# Editing a minibinder against a DUF1816 domain-containing protein

The target, a DUF1816 domain-containing protein from Acaryochloridaceae cyanobacterium RU_4_10: MTLTLDDRQSILSVGWWLEVGATHPLRISYFGPFEDHTAAECAKHEFLEDFEHEKANIVYARARLCEPRQRVIYENELTIEDLKTSPPTFFEALVMR

The starting 63-residue minibinder: PPIEVTRERRRLRSGRLVVRATIRAGGLPVTYDLFFSAFPSEAAARAALDEVVRDHIARLRAQ

In silico complex, binder last:
């Protein structure tokens, strides 16, 4: 078996995901899926409490029941549906620069 | 069904500030966290959180 678990198990399914919006570059990242809402909220709490340099560019985090189309969606890949489901101020807060 | 919103400002172990809103409408709560540092001012961060709350409530009422 030459495939990694990530390759085989990276199918993006409906589930509870940790969604993180960040800058530099502007992107939306998905982590998960988790077994339920509580697991996703716990993962969010741990993510927020752990400091790393990469996390300095995070704008928002939320747990969501969804089916992400990609694990990381960059600004140039955003669709109308992504904009509809994103927090409305994410782009306003970031674009003012 | 009544919609309850709780807001808080929280200091993380790293020293970073997060503004948080939790929205409860009879089911599982939905929580949004915004990092203070992503906004030009405290007023901007709180305004952004308020807009997120308004949008979420509007979505709940459209169901």
């Amino acid at each position: 078996m030459t495939l990694t678990l990530d390759d085989r198990q990276s199918i993006l399914s409906v589930g509870w995901w940790l969604e993180v919006g960040a800058t530099h570059p502007l992107r939306i990242s998905y982590f998960g899926p988790f077994e339920d809402h509580t697991a996703a909220e716990c993962a969010k709490h741990e993510f927020l409490e752990d400091f790393e340099h990469e996390k300095a560019n995070i704008v928002y985090a939320r747990a969501r029941l969804c089916e992400p189309r990609q694990r990381v969606i960059y600004e140039n890949e955003l669709t109308i549906e992504d904009l509809k489901t994103s927090p409305p101020t994410f782009f306003e807060a970031l674009v003012m620069r | 069904p009544p919609i309850e919103v709780t807001r808080e400002r929280r200091r993380l172990r790293s020293g970073r500030l997060v503004v948080r809103a939790t929205i409860r409408a009879g089911g599982l709560p939905v929580t949004y966290d915004l990092f203070f540092s992503a906004f030009p001012s405290e007023a901007a961060a709180r305004a952004a959180l308020d807009e997120v709350v308004r949008d979420h409530i509007a979505r709940l009422r459209a169901q």

The site on the target comprised a strand (V59 to A63), a helical face running from H37 to E49, the loop after it, and a patch around P87, P88 and T89. The binder's third strand paired with the target strand through backbone hydrogen bonds. Its first two strands and their connecting loop lay near target L48 and E49, and its helix covered the proline patch.

Every structure and outcome here was computed, and none was measured. Each design was compared with the baseline, the best design up to that point, beginning with the starting sequence.

## A48H/R59H

In the binder's helix, A48 packed on target T89, and R59 hydrogen-bonded to the backbone of target K84. Replacing both with histidine was predicted to be harmful. No reliable pose emerged. Histidine may be too bulky at 48 or too short at 59, but the effects could not be separated.

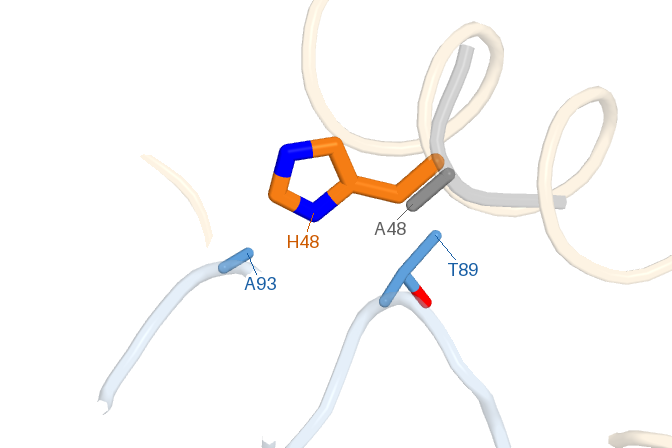
A48H near target T89 and A93, with the old side chain in gray, the new one in orange and target residues in blue. These views use one predicted model apiece and draw its polar contacts as dashes; the text goes by what most predictions agree on, which may be fewer bonds.

## A38G/P40L

Binder loop residues A38 and P40 rested on target V59 and M96, respectively. The design with glycine and leucine in their places was inferior by the score, and its placement was uncertain. Both edits allow more backbone motion, which may have loosened the loop.

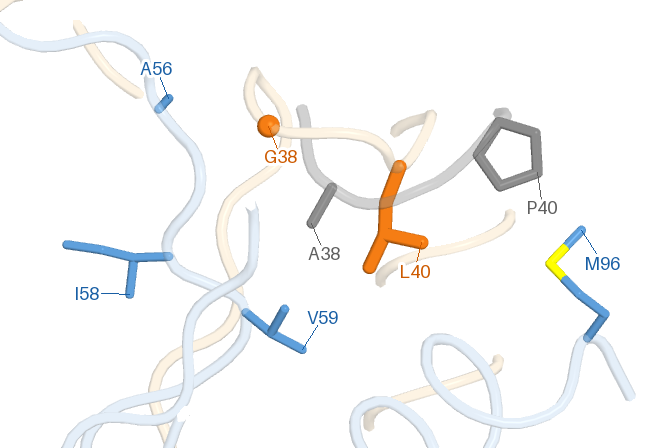
A38G/P40L with target A56, I58, V59 and M96.

## R13K/A38G

Binder R13, in a loop, lay against target E49 and hydrogen-bonded to it through the backbone, while A38 touched target V59. The edited design was expected to be a weaker binder and had no dependable pose. Lysine preserves the charge, so suspicion fell on the methyl group lost at 38, although A38G was never tested alone.

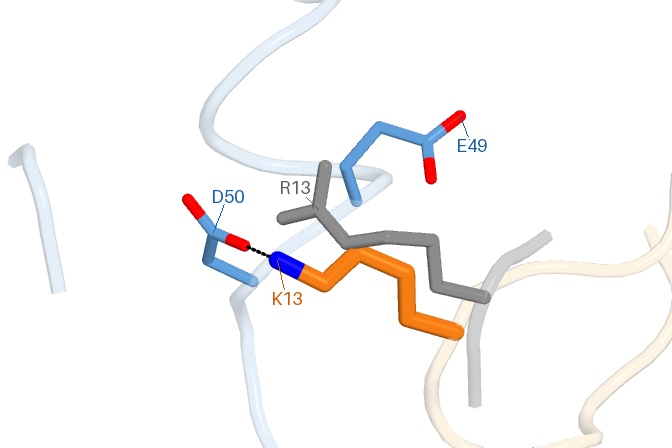
R13K beside target E49 and D50.

## T31R

On the binder's third strand, T31 made a backbone hydrogen bond to target K44. Arginine here was predicted to destabilize the complex. The model could not place this design with confidence. Possibly the edit traded a strand-favoring residue for a positive charge too close to the target's lysine.

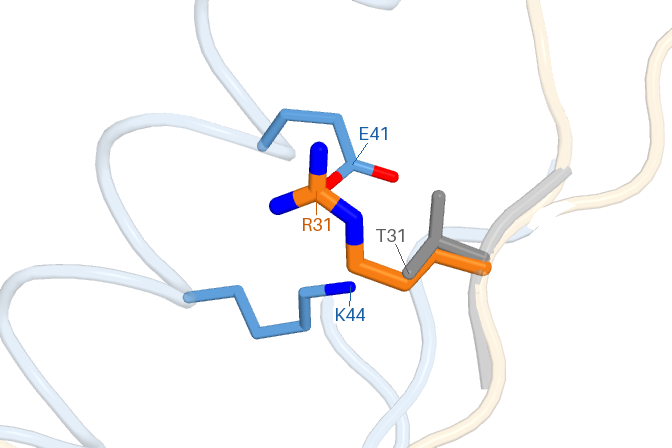
T31R laid onto the baseline's pose, with target E41 and K44.

## P29N/D33E

Binder loop residue P29 packed on target H37 and formed a backbone hydrogen bond with it. D33, on the third strand, made a salt bridge with target K44, touched L48 and paired with the backbone of A61. Together the edits were predicted to be harmful, leaving the binding mode unresolved. Losing proline's rigidity or lengthening the acidic side chain could each have been responsible.

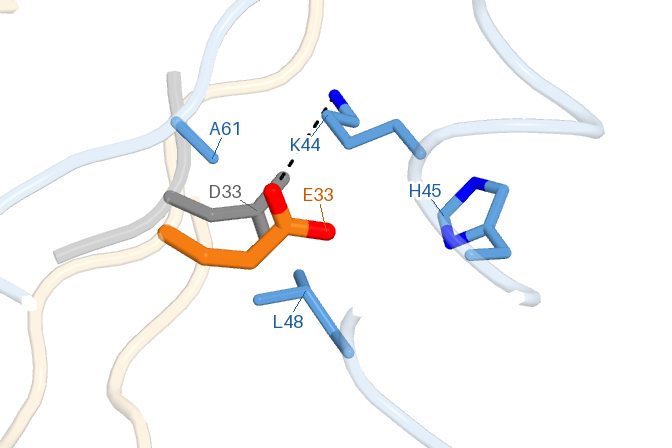
D33E among target K44, H45, L48 and A61.

## L12Y

L12, on the binder's first strand, packed on target L48 and E49. With tyrosine there, the design was expected to be a stronger binder, and it became the baseline. Y12 kept both contacts, perhaps covering the helix better with its flat ring. The other changes did not explain the gain: binder R10 lost a salt bridge to target E49, binder D33 left target L48, and binder R20 approached the like-charged target K44.

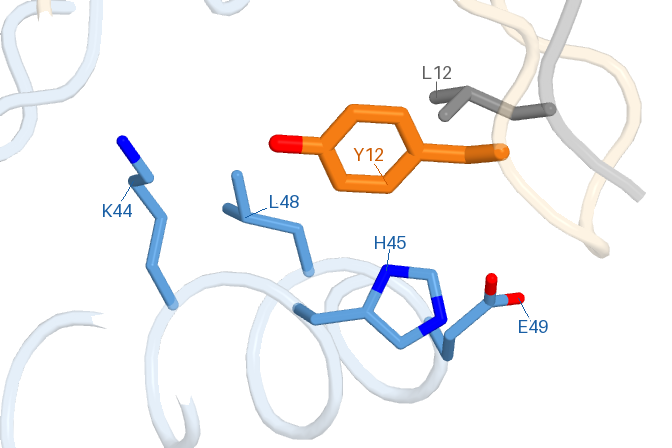
L12Y with target K44, H45, L48 and E49.

## L34F/R59H

Binder L34, on the third strand, lay on target Y60, while R59 bonded to the backbone of target K84 and touched T85. By the score, this pair of edits was inferior. F34 still met target Y60, but H59 only grazed target K84, and binder A48 lost target T89. Histidine probably lacked arginine's reach, though the phenylalanine may also have contributed.

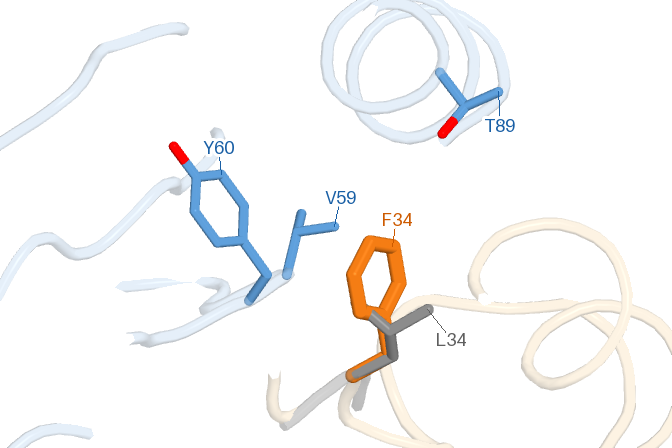
L34F with target V59, Y60 and T89.

## S37E

Binder loop residue S37 only brushed target I58. Glutamate was predicted to be harmless but no real help, and was not kept. E37 made similarly faint contact with target A56, suggesting a peripheral position.

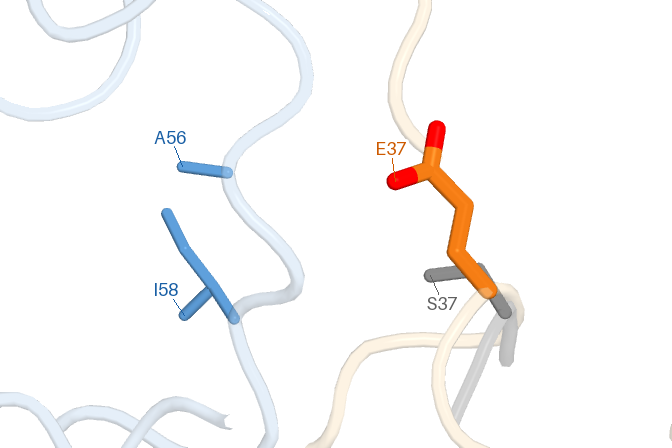
S37E near target A56 and I58.

## P29Y/L34F

These edits replaced the binder's proline against target H37 and its leucine against target Y60 with aromatic residues. The combination was predicted to destabilize the complex. No trustworthy pose was available to apportion the loss, and each position had already been edited in another unfavorable pair.

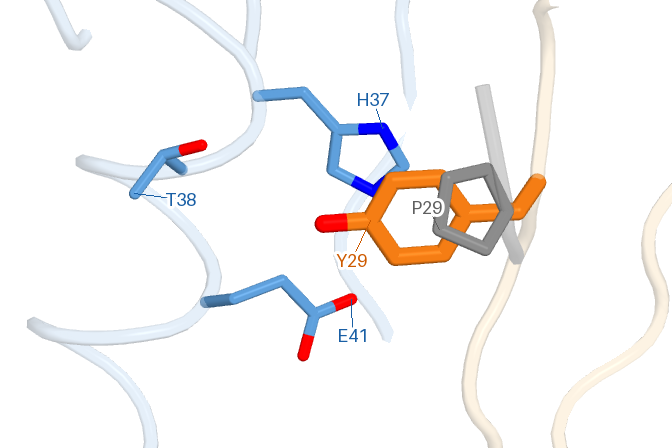
P29Y with target H37, T38 and E41.

## Y12E

Binder Y12 covered target L48 and E49. Exchanging it for glutamate gave a design expected to be a weaker binder. E12 held no consistent contact, and binder R13 stopped packing on target E49. An acid is likely a poor partner for a surface made of a leucine and another acid.

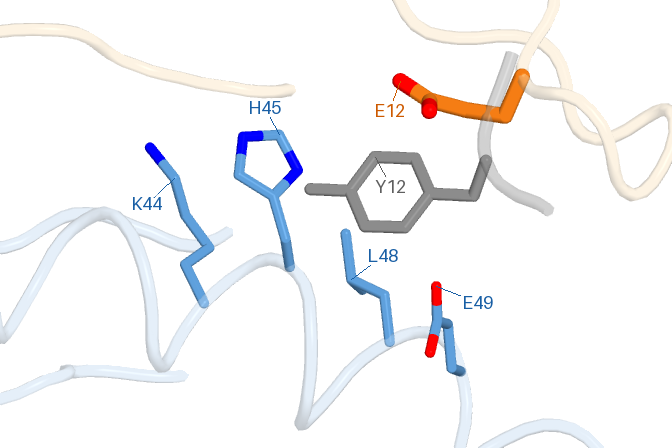
Y12E with target K44, H45, L48 and E49.

## P29R/A48S

Binder P29 sat against target H37, and A48 against target T89. With arginine and serine substituted, the design was inferior by the score and could not be positioned reliably. Arginine may have relaxed the loop, or serine, a poorer helix former than alanine, may have unsettled the helix.

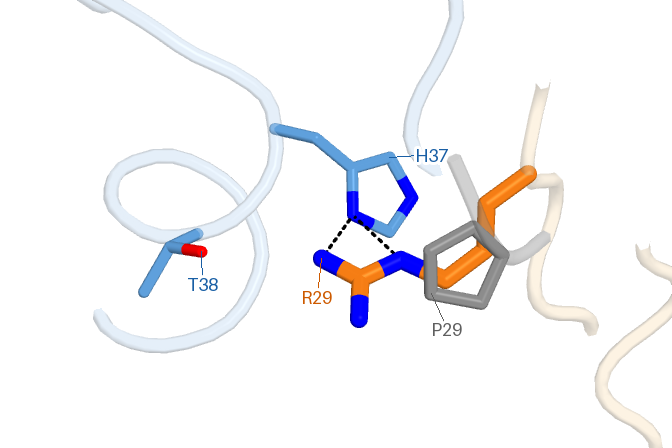
P29R beside target H37 and T38.

## F35M

F35, on the binder's third strand, packed on target L48, I58, V59 and Y60 and paired with the V59 backbone. Methionine was predicted to stabilize the complex greatly and joined Y12 in the baseline. M35 kept all of these interactions except the one with target Y60. Binder Y12 now reached target H45, and binder S14 gained a hydrogen bond to the target L48 backbone and contact with E49. A slimmer, flexible side chain apparently let the neighboring binder loop settle onto the target helix.

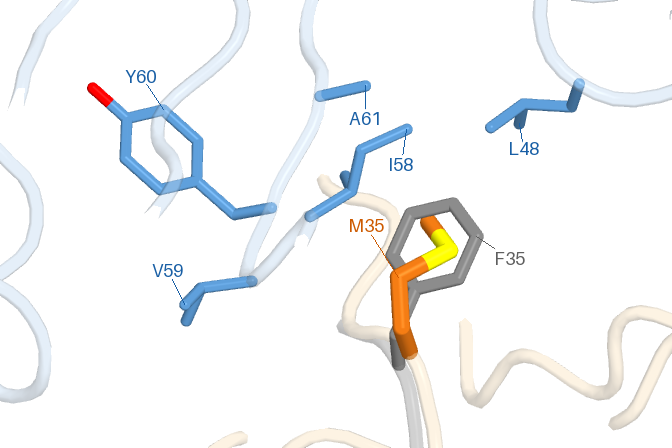
F35M among target L48, I58, V59, Y60 and A61.

## R16S/L28K

R16, on the binder's second strand, touched target L48 and hydrogen-bonded to its backbone. Binder loop residue L28 packed on target W16 and H37. The resulting design was expected to be a much weaker binder. S16 scarcely reached target L48 and F51, and binder M35 lost target L48, although binder R59 gained a bond to the target S86 backbone. K28 retained both of leucine's partners, but may have paid for placing a charge against those rings. Either edit could have caused the drop.

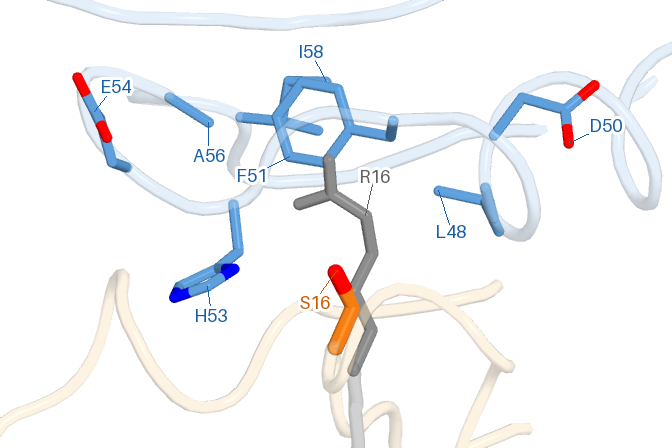
R16S with target L48, D50, F51, H53, E54, A56 and I58.

## F36I/V52I

Binder loop residue F36 had no persistent target contact, and helix residue V52 only skimmed target P87, P88 and T89. The design with two isoleucines was superior by the score, and both were carried forward. I36 remained off the interface, whereas I52 packed on both target prolines. Its extra carbon plausibly filled a nonpolar gap, but an indirect contribution from I36 could not be excluded.

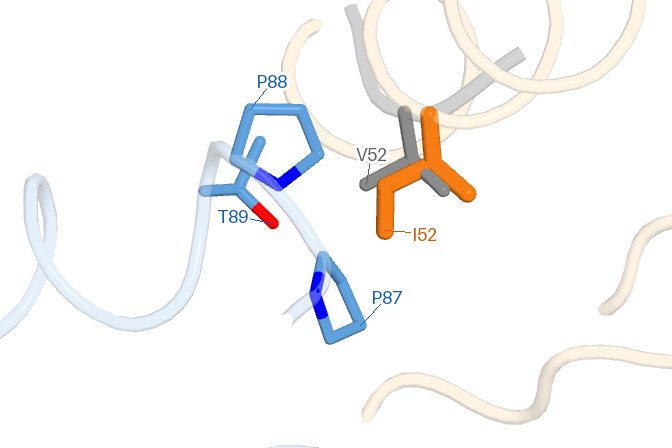
V52I with target P87, P88 and T89.

## M35F

Binder M35 lay on target L48, I58 and V59. Restoring phenylalanine was predicted to be very harmful. The ring touched the same residues, but binder S14 lost its hydrogen bond to target L48, binder R16 and D33 stopped packing on that leucine, and binder R20 again neared target K44. This supported the inference that the rigid ring kept neighboring residues from seating.

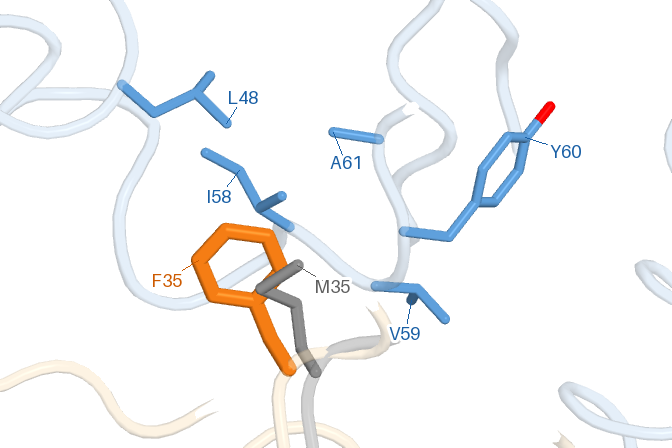
M35F among target L48, I58, V59, Y60 and A61.

## Y12W

Binder Y12 now spanned target H45, L48 and E49. Enlarging it to tryptophan was predicted to destabilize the complex severely, and no credible pose was obtained. The double ring may have been too large for a space that accepted leucine and favored tyrosine.

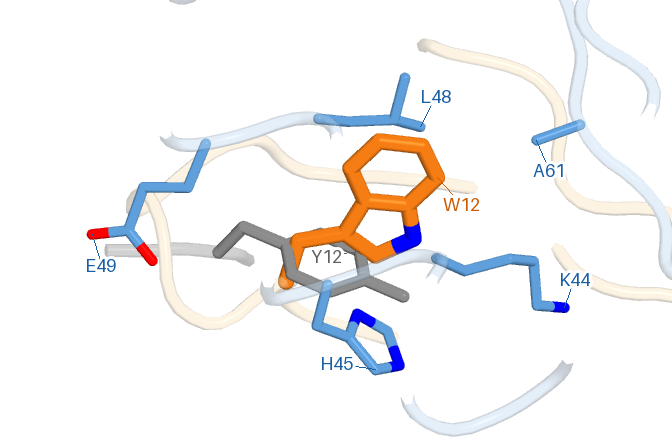
Y12W with target K44, H45, L48, E49 and A61.

## D55N

In the binder's helix, D55 packed on target P88. Its neutral counterpart, asparagine, proved inferior by the score. N55 still touched target P88, and binder F39 gained target A93, but binder I52 lost target P88 and binder R59 lost its bond to target K84. The aspartate's charge may have helped orient R59, one helical turn away.

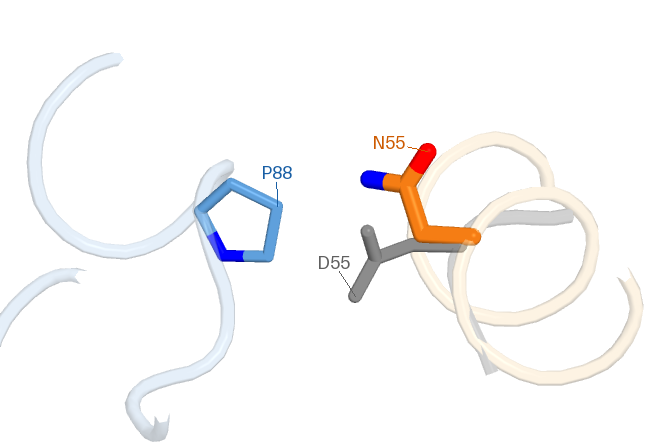
D55N beside target P88.

## R16V

Binder R16 packed on target L48 and H53 and hydrogen-bonded to both backbones. Valine was predicted to be harmless, with no clear advantage, so the baseline stood. V16 met target F51 instead, while binder M35 lost target L48 and V59, and binder E51 lost target T89. The new nonpolar contact may have offset these losses. Arginine therefore seemed dispensable, which suggested that the R16S/L28K penalty came from the lysine or from serine in particular.

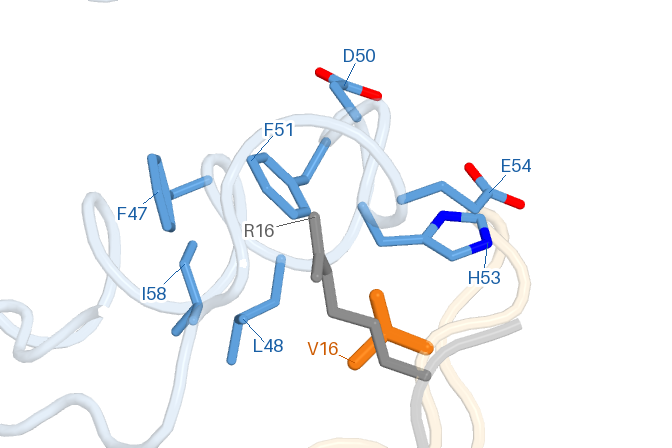
R16V with target F47, L48, D50, F51, H53, E54 and I58.

## The final design

The best design carried L12Y/F35M/F36I/V52I. It was far superior to the start by the score, and its interface was predicted with confidence.

Its sequence: PPIEVTRERRRYRSGRLVVRATIRAGGLPVTYDLMISAFPSEAAARAALDEIVRDHIARLRAQ

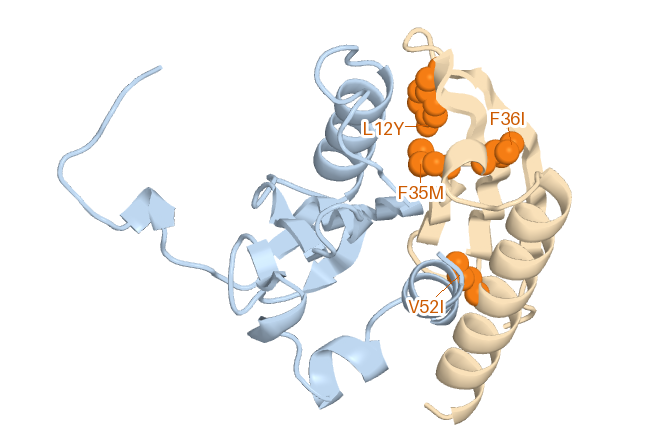
The final complex, with the target in pale blue, the binder in pale orange and side chains that differ from the start as orange spheres.

## What the predictions favor

The predictions favored a binder strand paired with target V59 and A61, with side chains gathered closely around target L48. The clearest preferences were flexible, nonpolar methionine at binder position 35 and tyrosine at 12, across target H45, L48 and E49. On the binder's helix, the favored arrangement had isoleucine at 52 against target P87 and P88 (tested only with F36I), aspartate at 55, and arginine at 59 reaching the target K84 backbone.

The best design also retained binder L28 and P29 against target H37, D33 opposite target K44, L34 on target Y60, A38 on target V59 and A48 on target T89, though these were edited only in pairs. Binder position 16 tolerated valine, and 37 tolerated glutamate. The single edits argued against phenylalanine at binder position 35, glutamate or tryptophan at 12, arginine at 31 and asparagine at 55.